# An antibody Fv against a Nocardia recombinase domain

Target sequence: MGLLPSALGFLRSDVSGLNQPRDELRILAAAKRTGYDLRKTIVFSEHTEDRVHRLRVAIARLDVDTVIVPSTEHFDDHMIPDELLEVATVITVSPGNTWARTPRLTR

Starting Fv sequences: VH: QVQLQESGPGLVKPSQTLSLTCTVSGGSSNSGDYSWSWIRQPPGKGLEWIGVIFVLLPAYYSPSLKSRVSISWDTSKNQFSLKLSSVTPADTAVYYCAREDDIGSDDVLKYWGQGTMVTVSS VL: QSALTQPPSVSGTPGQSVTISCAGANNDADLIGQVSWYQQLPGTAPKLMIYKVNKRPSGIPDRFSGSKSGNTASLTISGLQAEDEADYYCASHDSSVNTVFGTGTKLTVL

Modelled complex:
């Protein structure tokens, strides 16, 4: 019998602004609706260095399968980095979309 | 298209509990990425937010009403309800239910019911 | 603080522009976040006109526009028409989960 898959929430406080509490609730609601155990939500700002690398470290340390974000606006250029998708599936809350994990191909 | 319809008694006596139901039809009935709110408007006055519920999460309430209000969701009937206890004539208002849509970190009240007038008689 | 400050009334004549302001209260309830605007015609439910400060939902005429400067948001209605006579409310969120409405503005078209 498998364990519930784990998820990590992520948002940038400078993007959410005063809506951050609602963004955190929507991440939690999305995790519950899709059957994930939400371990925590990581909050960075525009001034946080190496955000994608720090997310990858958190993903590994928490052994999560999925990252849940309010929207793609929380990533630079409003695009989900390929190096994040190498290690986790990404779910956006609004609009509700899923980008499946795409591990690096072996050559 | 989603539609919201308020229902409940139009007249409530002081000290009783006001109880309203919002029936949701059309659109996604499982309330996926939405939240659901109650808002009221006393006659001739402005809009007052009462609270919000996210399905599967506890409700959150206006600090001024928190001690007297509860909001709950019934997934089997696709309805959410408002209960306001210990009412006084100051609670006389048109009561609206609404769906909040999250549009890129902005929650907006996109769909509203027609509203129902509740009078607390005196 | 549970309300954003709006002028109680504004007026204009057909064809003119009017601007309705929406300002944070004096207790540091800032309009740093997103602002939405609602039109309420007499006897009807409010209708979303503007979201994210300056975006229009589908079906809203481009003569309705929004802006924000500092802690004050504005709704501007250009090419004023008789059917624009209504109450207008701004809304935002405070630093918790609460929605905060403005005090409301009655627009009269003369």

The target is a resolvase/invertase-type recombinase catalytic domain-containing protein from Nocardia. All structures and changes in binding are computed, not measured. Residues are numbered sequentially along each chain, without an antibody numbering scheme.

The site is largely helical. Target Arg22, Arg26 and Arg33 form salt bridges with acidic heavy-chain residues, while target Leu25, Leu28, Ala29 and Lys32 lie against CDR-H2. CDR-H3 also reaches target Asn19, Asp23, His74 and Ser94, and the light chain meets target Arg22, Leu25 and Glu73. Each candidate is made from, and compared with, the best design so far, called the incumbent.

## The CDR3 loops near target Asn19

For light-chain His93 to Asn, predicted binding goes up. Histidine hydrogen-bonds to target Arg22; asparagine still rests against that arginine but bonds to target Asn19, as heavy-chain Asp107 now does too. The smaller amide may fit this polar spot better. This candidate becomes the incumbent.

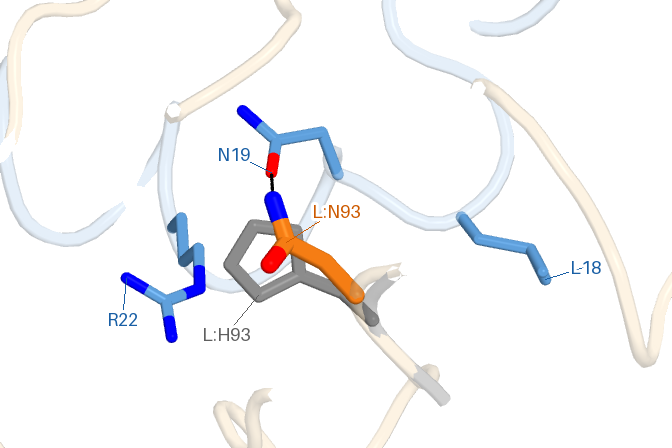
Light-chain His93 to Asn, with the old side chain in gray, the new one in orange, and target Leu18, Asn19 and Arg22 in blue. Each close-up shows one of several predicted models, with close polar atoms joined by dashes; the discussion ignores those that don't recur across predictions.

With heavy-chain Ser105 to Asn, the Fv is predicted to grip the target less well. Hydrogen bonds to target Asp23 and His74 give way to bonds with target Asn19, Ser71 and Glu73, and heavy-chain Asp107 loses its bond to target Asn19 and its salt bridge with target Arg22. The new contacts apparently fail to repay these losses, and serine stays.

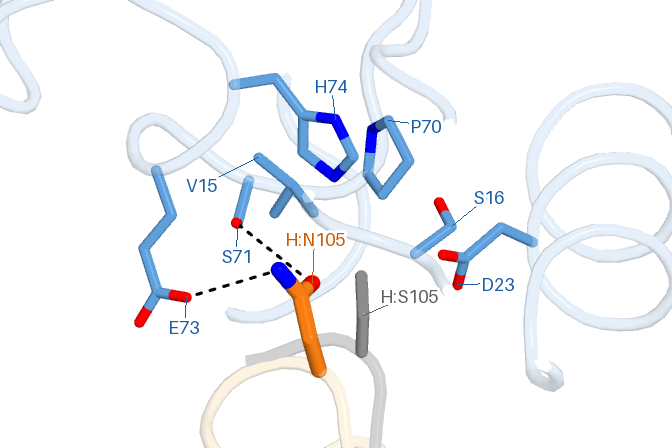
Heavy-chain Ser105 to Asn, among target Asp23, Ser71, Glu73 and His74.

## Around target Arg22, Leu25 and Arg26

The candidate with heavy-chain Val52 to Asp and light-chain Lys52 to Asn is expected to bind far less avidly than the incumbent. No reliable complex emerges, so only the old contacts offer clues. The valine merely grazes target Arg22, whereas the lysine forms a salt bridge with target Glu73. Losing that bridge or burying a new charge could be responsible, and neither substitution is kept.

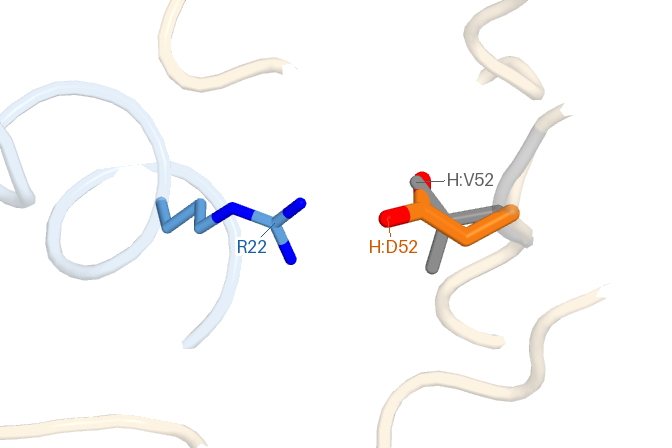
Heavy-chain Val52 to Asp near target Arg22, with the variant laid onto the earlier design's pose.

Swapping light-chain Val97 to Trp is expected to leave a much weaker binder. Valine fits against target Arg22 and Leu25 and makes a backbone hydrogen bond to the arginine. The variant cannot be placed with confidence, perhaps because an indole is too bulky for this space. Valine is retained.

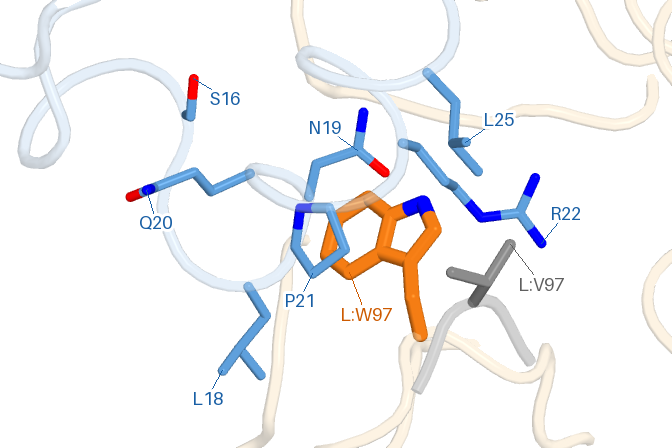
Light-chain Val97 to Trp, superimposed on the earlier design's pose beside target Pro21, Arg22 and Leu25.

Introduced into the incumbent, heavy-chain Phe54 to Leu is a large setback for predicted binding. The ring lies against target Leu25 and Arg26, offering a broad, flat surface that leucine may be unable to match. The variant's own contacts are uncertain, and it is set aside.

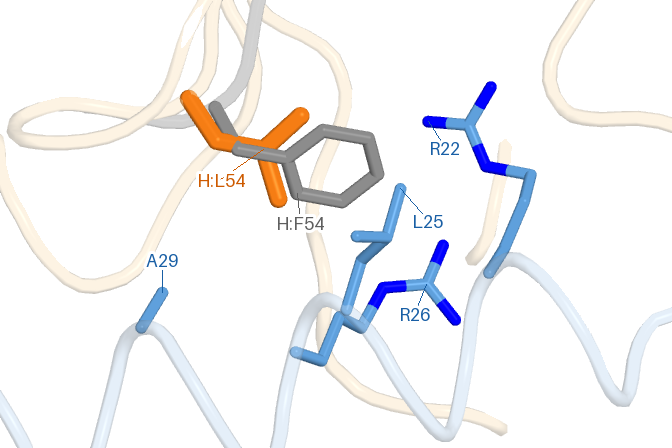
Heavy-chain Phe54 to Leu, with target Arg22, Leu25, Arg26 and Ala29.

The candidate combining heavy-chain Gly32 to Tyr, heavy-chain Ser35 to Asp and light-chain Gly33 to Ala is predicted to bind far less strongly. In the incumbent, the serine hydrogen-bonds to target Arg26, and the heavy-chain and light-chain glycines brush target Arg33 and Leu18, respectively. Replacing glycines can strain loops, but without a dependable structure the cause remains open. All three substitutions are dropped.

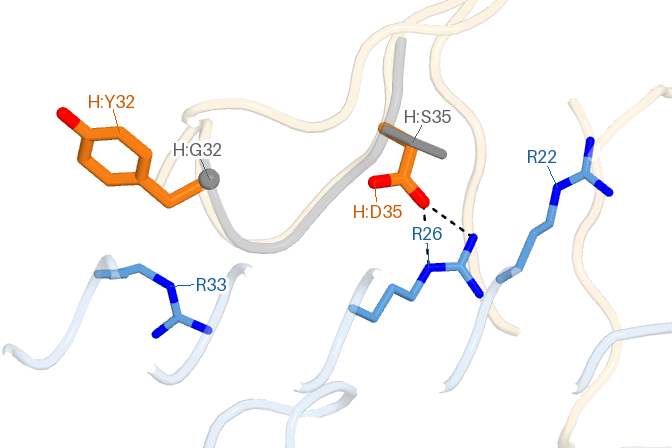
Heavy-chain Ser35 to Asp and Gly32 to Tyr, with target Arg22, Arg26 and Arg33.

For heavy-chain Gly32 to Glu with light-chain Asn93 to Tyr, predicted binding goes down sharply. Glutamate might in principle pair with nearby target Arg33, but no convincing binding mode appears. Tyrosine may crowd the space where asparagine meets target Asn19 and Arg22, although the two effects cannot be separated. The incumbent stands.

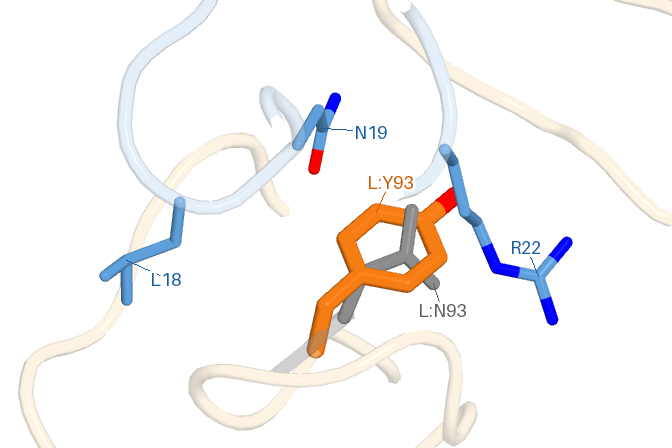
Light-chain Asn93 to Tyr, beside target Leu18, Asn19 and Arg22.

## CDR-H3 beside target Asp23

With heavy-chain Asp107 to Ser and light-chain Asp30 to Glu, the Fv is predicted to grip the target better. Heavy-chain Asp107 bonds to target Asn19 and forms salt bridges with target Arg22 and Arg26, but it also sits near the like-charged target Asp23. Serine simply hydrogen-bonds to target Arg26, so relief of repulsion may outweigh the lost bridges. Light-chain position 30 goes from grazing target Leu18 to having no consistent partner.

Elsewhere, heavy-chain Gly32 gains a backbone bond to target Arg33, and heavy-chain Ser105 trades its bond to target Asp23 for contact with target Val15. Heavy-chain Asp33 and Ser35 lose their bonds to target Arg26. Neither substitution can be credited alone, and both are carried forward.

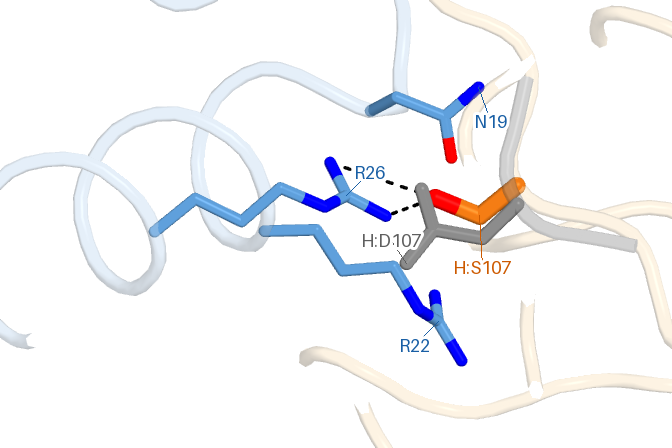
Heavy-chain Asp107 to Ser, with target Asn19, Arg22 and Arg26.

The candidate with heavy-chain Gly32 to Phe, heavy-chain Asp102 to Asn and light-chain Ser95 to Arg is predicted to bind more avidly than the incumbent. Phenylalanine lies against target Arg33 in place of glycine's backbone bond. Asparagine keeps aspartate's packing with target Arg26 and Ser94, shedding both the salt bridge to that arginine and a negative charge near target Asp23. The new arginine settles against target Leu18, which serine only skimmed, while heavy-chain Ser105 leaves target Val15. Added packing and reduced repulsion may both contribute. All three substitutions enter the incumbent.

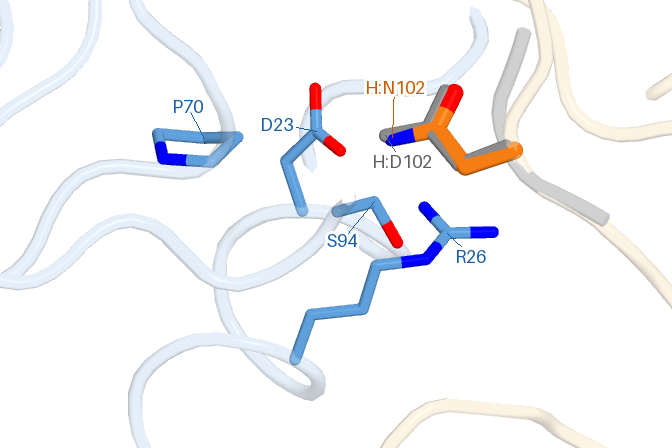
Heavy-chain Asp102 to Asn, with target Asp23, Arg26, Pro70 and Ser94.

## The light-chain loops and their heavy-chain neighbours

Swapping light-chain Gln34 to Tyr and light-chain Val97 to Leu is expected to leave a weaker binder. Glutamine rests on target Leu18 and hydrogen-bonds to its backbone. Tyrosine bonds to the backbone of target Val15 instead, and light-chain Glu30 loses the contact it makes with target Leu18 in the incumbent. The new leucine adds packing with target Pro21 and a backbone bond to target Arg22, so the loosened hold on target Leu18 seems the likelier cost. The pair is not kept.

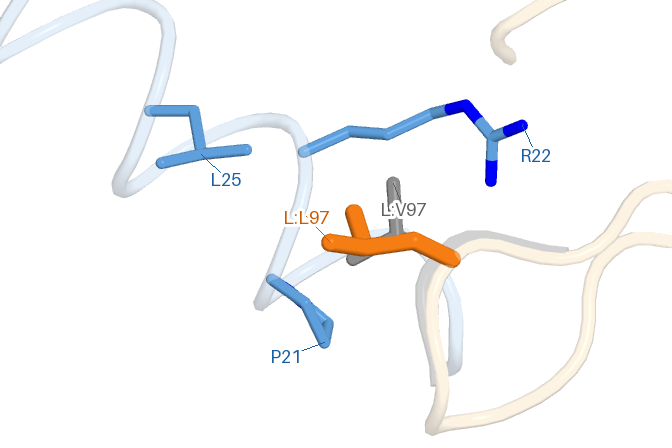
Light-chain Val97 to Leu, with target Pro21, Arg22 and Leu25.

Introduced together, heavy-chain Phe54 to Leu and light-chain Val97 to Leu are a setback for predicted binding. The light-chain leucine makes the same added contacts. The heavy-chain leucine reaches target Leu25 and Arg26 but misses target Arg22, which the ring also covers in the incumbent, and heavy-chain Asn102 loses contact with target Ser94. This agrees with the earlier cost of removing the ring, and the incumbent is unchanged.

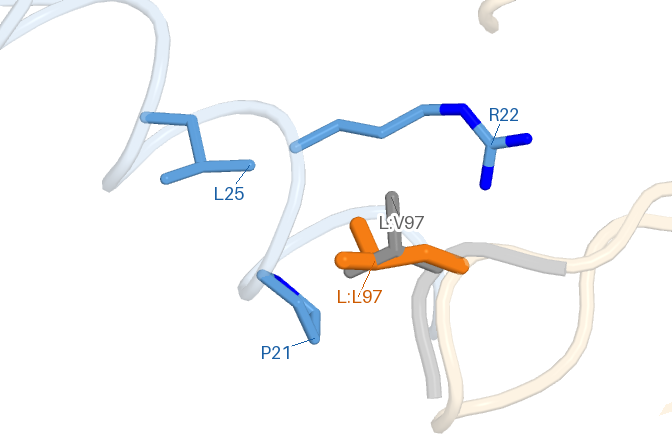
Light-chain Val97 to Leu, shown against target Pro21, Arg22 and Leu25.

The candidate pairing heavy-chain Gly104 to Asp with light-chain Gln34 to Tyr is computed to bind much less strongly. Aspartate brings a like charge near target Glu73, which glycine scarcely contacts, and tyrosine retains little of glutamine's hold on target Leu18. Heavy-chain Phe54, Ser105 and Asp106 lose contacts with target Arg22, Glu73 and Asn19, respectively. New bonds from heavy-chain Ser107 and light-chain Val97 apparently do not compensate, and both substitutions are discarded.

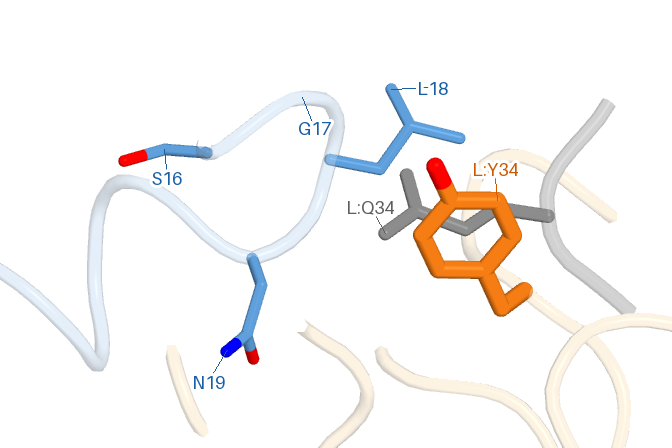
Light-chain Gln34 to Tyr, beside target Ser16, Gly17, Leu18 and Asn19.

For heavy-chain Ser107 to Asn with light-chain Asn93 to Gln, predicted binding falls steeply. The heavy-chain asparagine preserves the bond to target Arg26 and adds contact with target Arg22, to which light-chain Val97 gains a backbone bond. However, light-chain position 93 and heavy-chain Asp106 both lose their hydrogen bonds to target Asn19. Longer side chains may upset the spacing of this polar network. Neither is adopted.

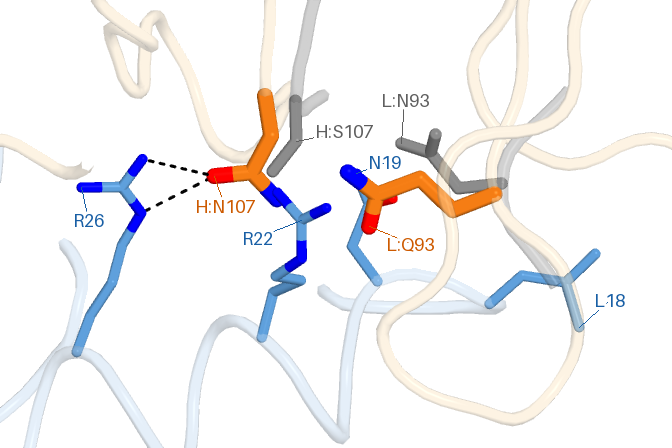
Heavy-chain Ser107 to Asn and light-chain Asn93 to Gln, with target Leu18, Asn19, Arg22 and Arg26.

With heavy-chain Ser35 to Leu and heavy-chain Gly104 to Asp, the modelled grip is about the same. Leucine reaches target Arg22 where serine has no lasting contact, and heavy-chain Phe54 exchanges target Arg22 for target Ala29. Aspartate again lies near target Glu73, so either that repulsion is mild or the leucine offsets it. The incumbent stays.

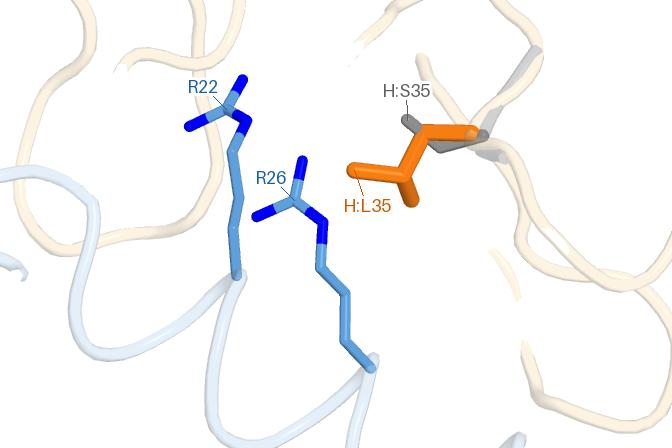
Heavy-chain Ser35 to Leu, with target Arg22 and Arg26.

The candidate carrying only light-chain Val97 to Leu is predicted to bind about as well as the incumbent. Leucine keeps valine's packing, adds target Pro21 and bonds through its backbone to target Arg22, while heavy-chain Ser105 regains target Val15. These extra contacts bring no evident benefit, and valine remains. The result suggests that light-chain Gln34 to Tyr and heavy-chain Phe54 to Leu account for the losses when paired with this substitution.

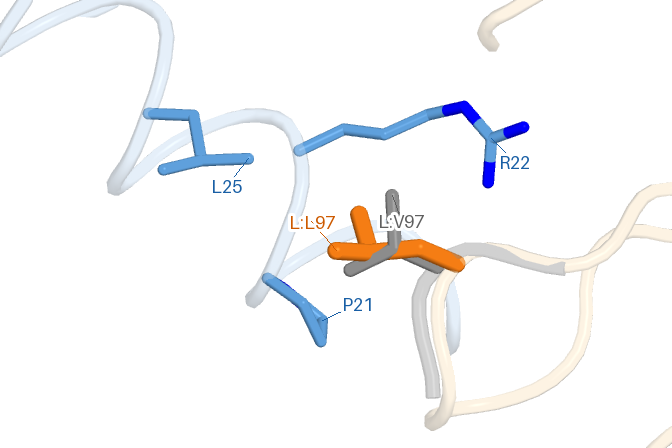
Light-chain Val97 to Leu, next to target Pro21, Arg22 and Leu25.

## Heavy-chain contacts with charged target residues

Swapping heavy-chain Glu100 to Ser and heavy-chain Ser105 to Thr is expected to leave a far weaker binder. In the incumbent, the glutamate forms a salt bridge with target Arg22, and the serine hydrogen-bonds to target Glu73. The variant has no trustworthy placement. Loss of the bridge is a plausible cause, though threonine's branch could also disturb the loop. Neither substitution is retained.

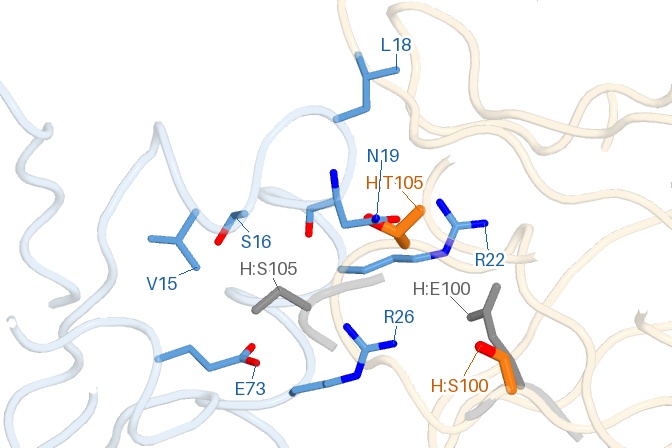
Heavy-chain Ser105 to Thr and Glu100 to Ser, with target Val15, Asn19, Arg22, Arg26 and Glu73.

Introduced into the incumbent, heavy-chain Leu56 to Asp is a neutral change for predicted binding. Packing against target Lys32 is replaced by a backbone hydrogen bond, with no salt bridge despite the opposite charges. The exchange appears roughly even, and leucine is kept.

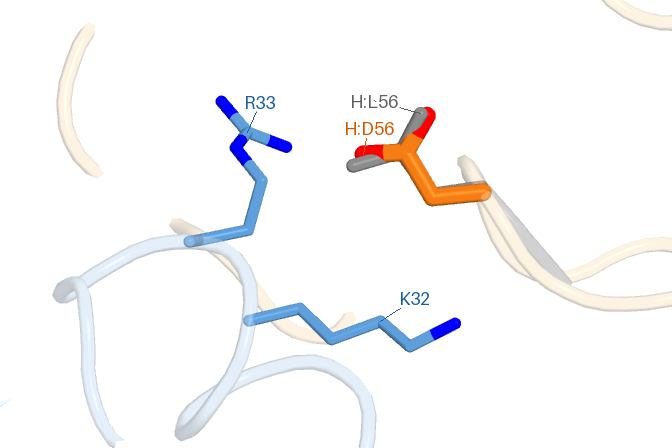
Heavy-chain Leu56 to Asp, beside target Lys32 and Arg33.

## The whole interface

The best design carries heavy-chain Gly32 to Phe, Asp102 to Asn and Asp107 to Ser, with light-chain Asp30 to Glu, His93 to Asn and Ser95 to Arg. It is predicted to bind far better than the starting Fv, and its interface is modelled with confidence.

Final Fv sequences: VH: QVQLQESGPGLVKPSQTLSLTCTVSGGSSNSFDYSWSWIRQPPGKGLEWIGVIFVLLPAYYSPSLKSRVSISWDTSKNQFSLKLSSVTPADTAVYYCAREDNIGSDSVLKYWGQGTMVTVSS VL: QSALTQPPSVSGTPGQSVTISCAGANNDAELIGQVSWYQQLPGTAPKLMIYKVNKRPSGIPDRFSGSKSGNTASLTISGLQAEDEADYYCASNDRSVNTVFGTGTKLTVL

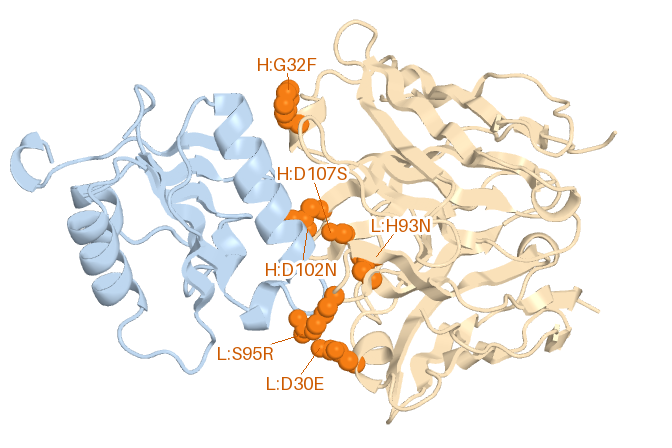
The final complex, with the target in pale blue, the Fv in pale orange and side chains that differ from the start as orange spheres.

The predictions favor a hydrophobic surface over target Leu25, formed by aromatic heavy-chain Phe54, heavy-chain Leu57 and Tyr60, and a valine or leucine at light-chain position 97. Beside it, they favor an acid at heavy-chain position 100 for target Arg22, a short amide at light-chain position 93 for target Asn19, and glutamine at light-chain position 34 for target Leu18. Compact, neutral polar residues appear to suit heavy-chain positions 102 and 107, where target Arg26 has the acidic Asp23 as a neighbour. Larger side chains at heavy-chain position 32 and light-chain position 95 can cover target Arg33 and Leu18. Several of these preferences rest on combined substitutions and remain inferences.

The predictions disfavor losing the ring at heavy-chain position 54 or placing tryptophan at light-chain position 97. Less directly, they argue against enlarging light-chain Asn93, putting tyrosine at light-chain position 34, removing the charge of heavy-chain Glu100, and clustering acids near target Asp23.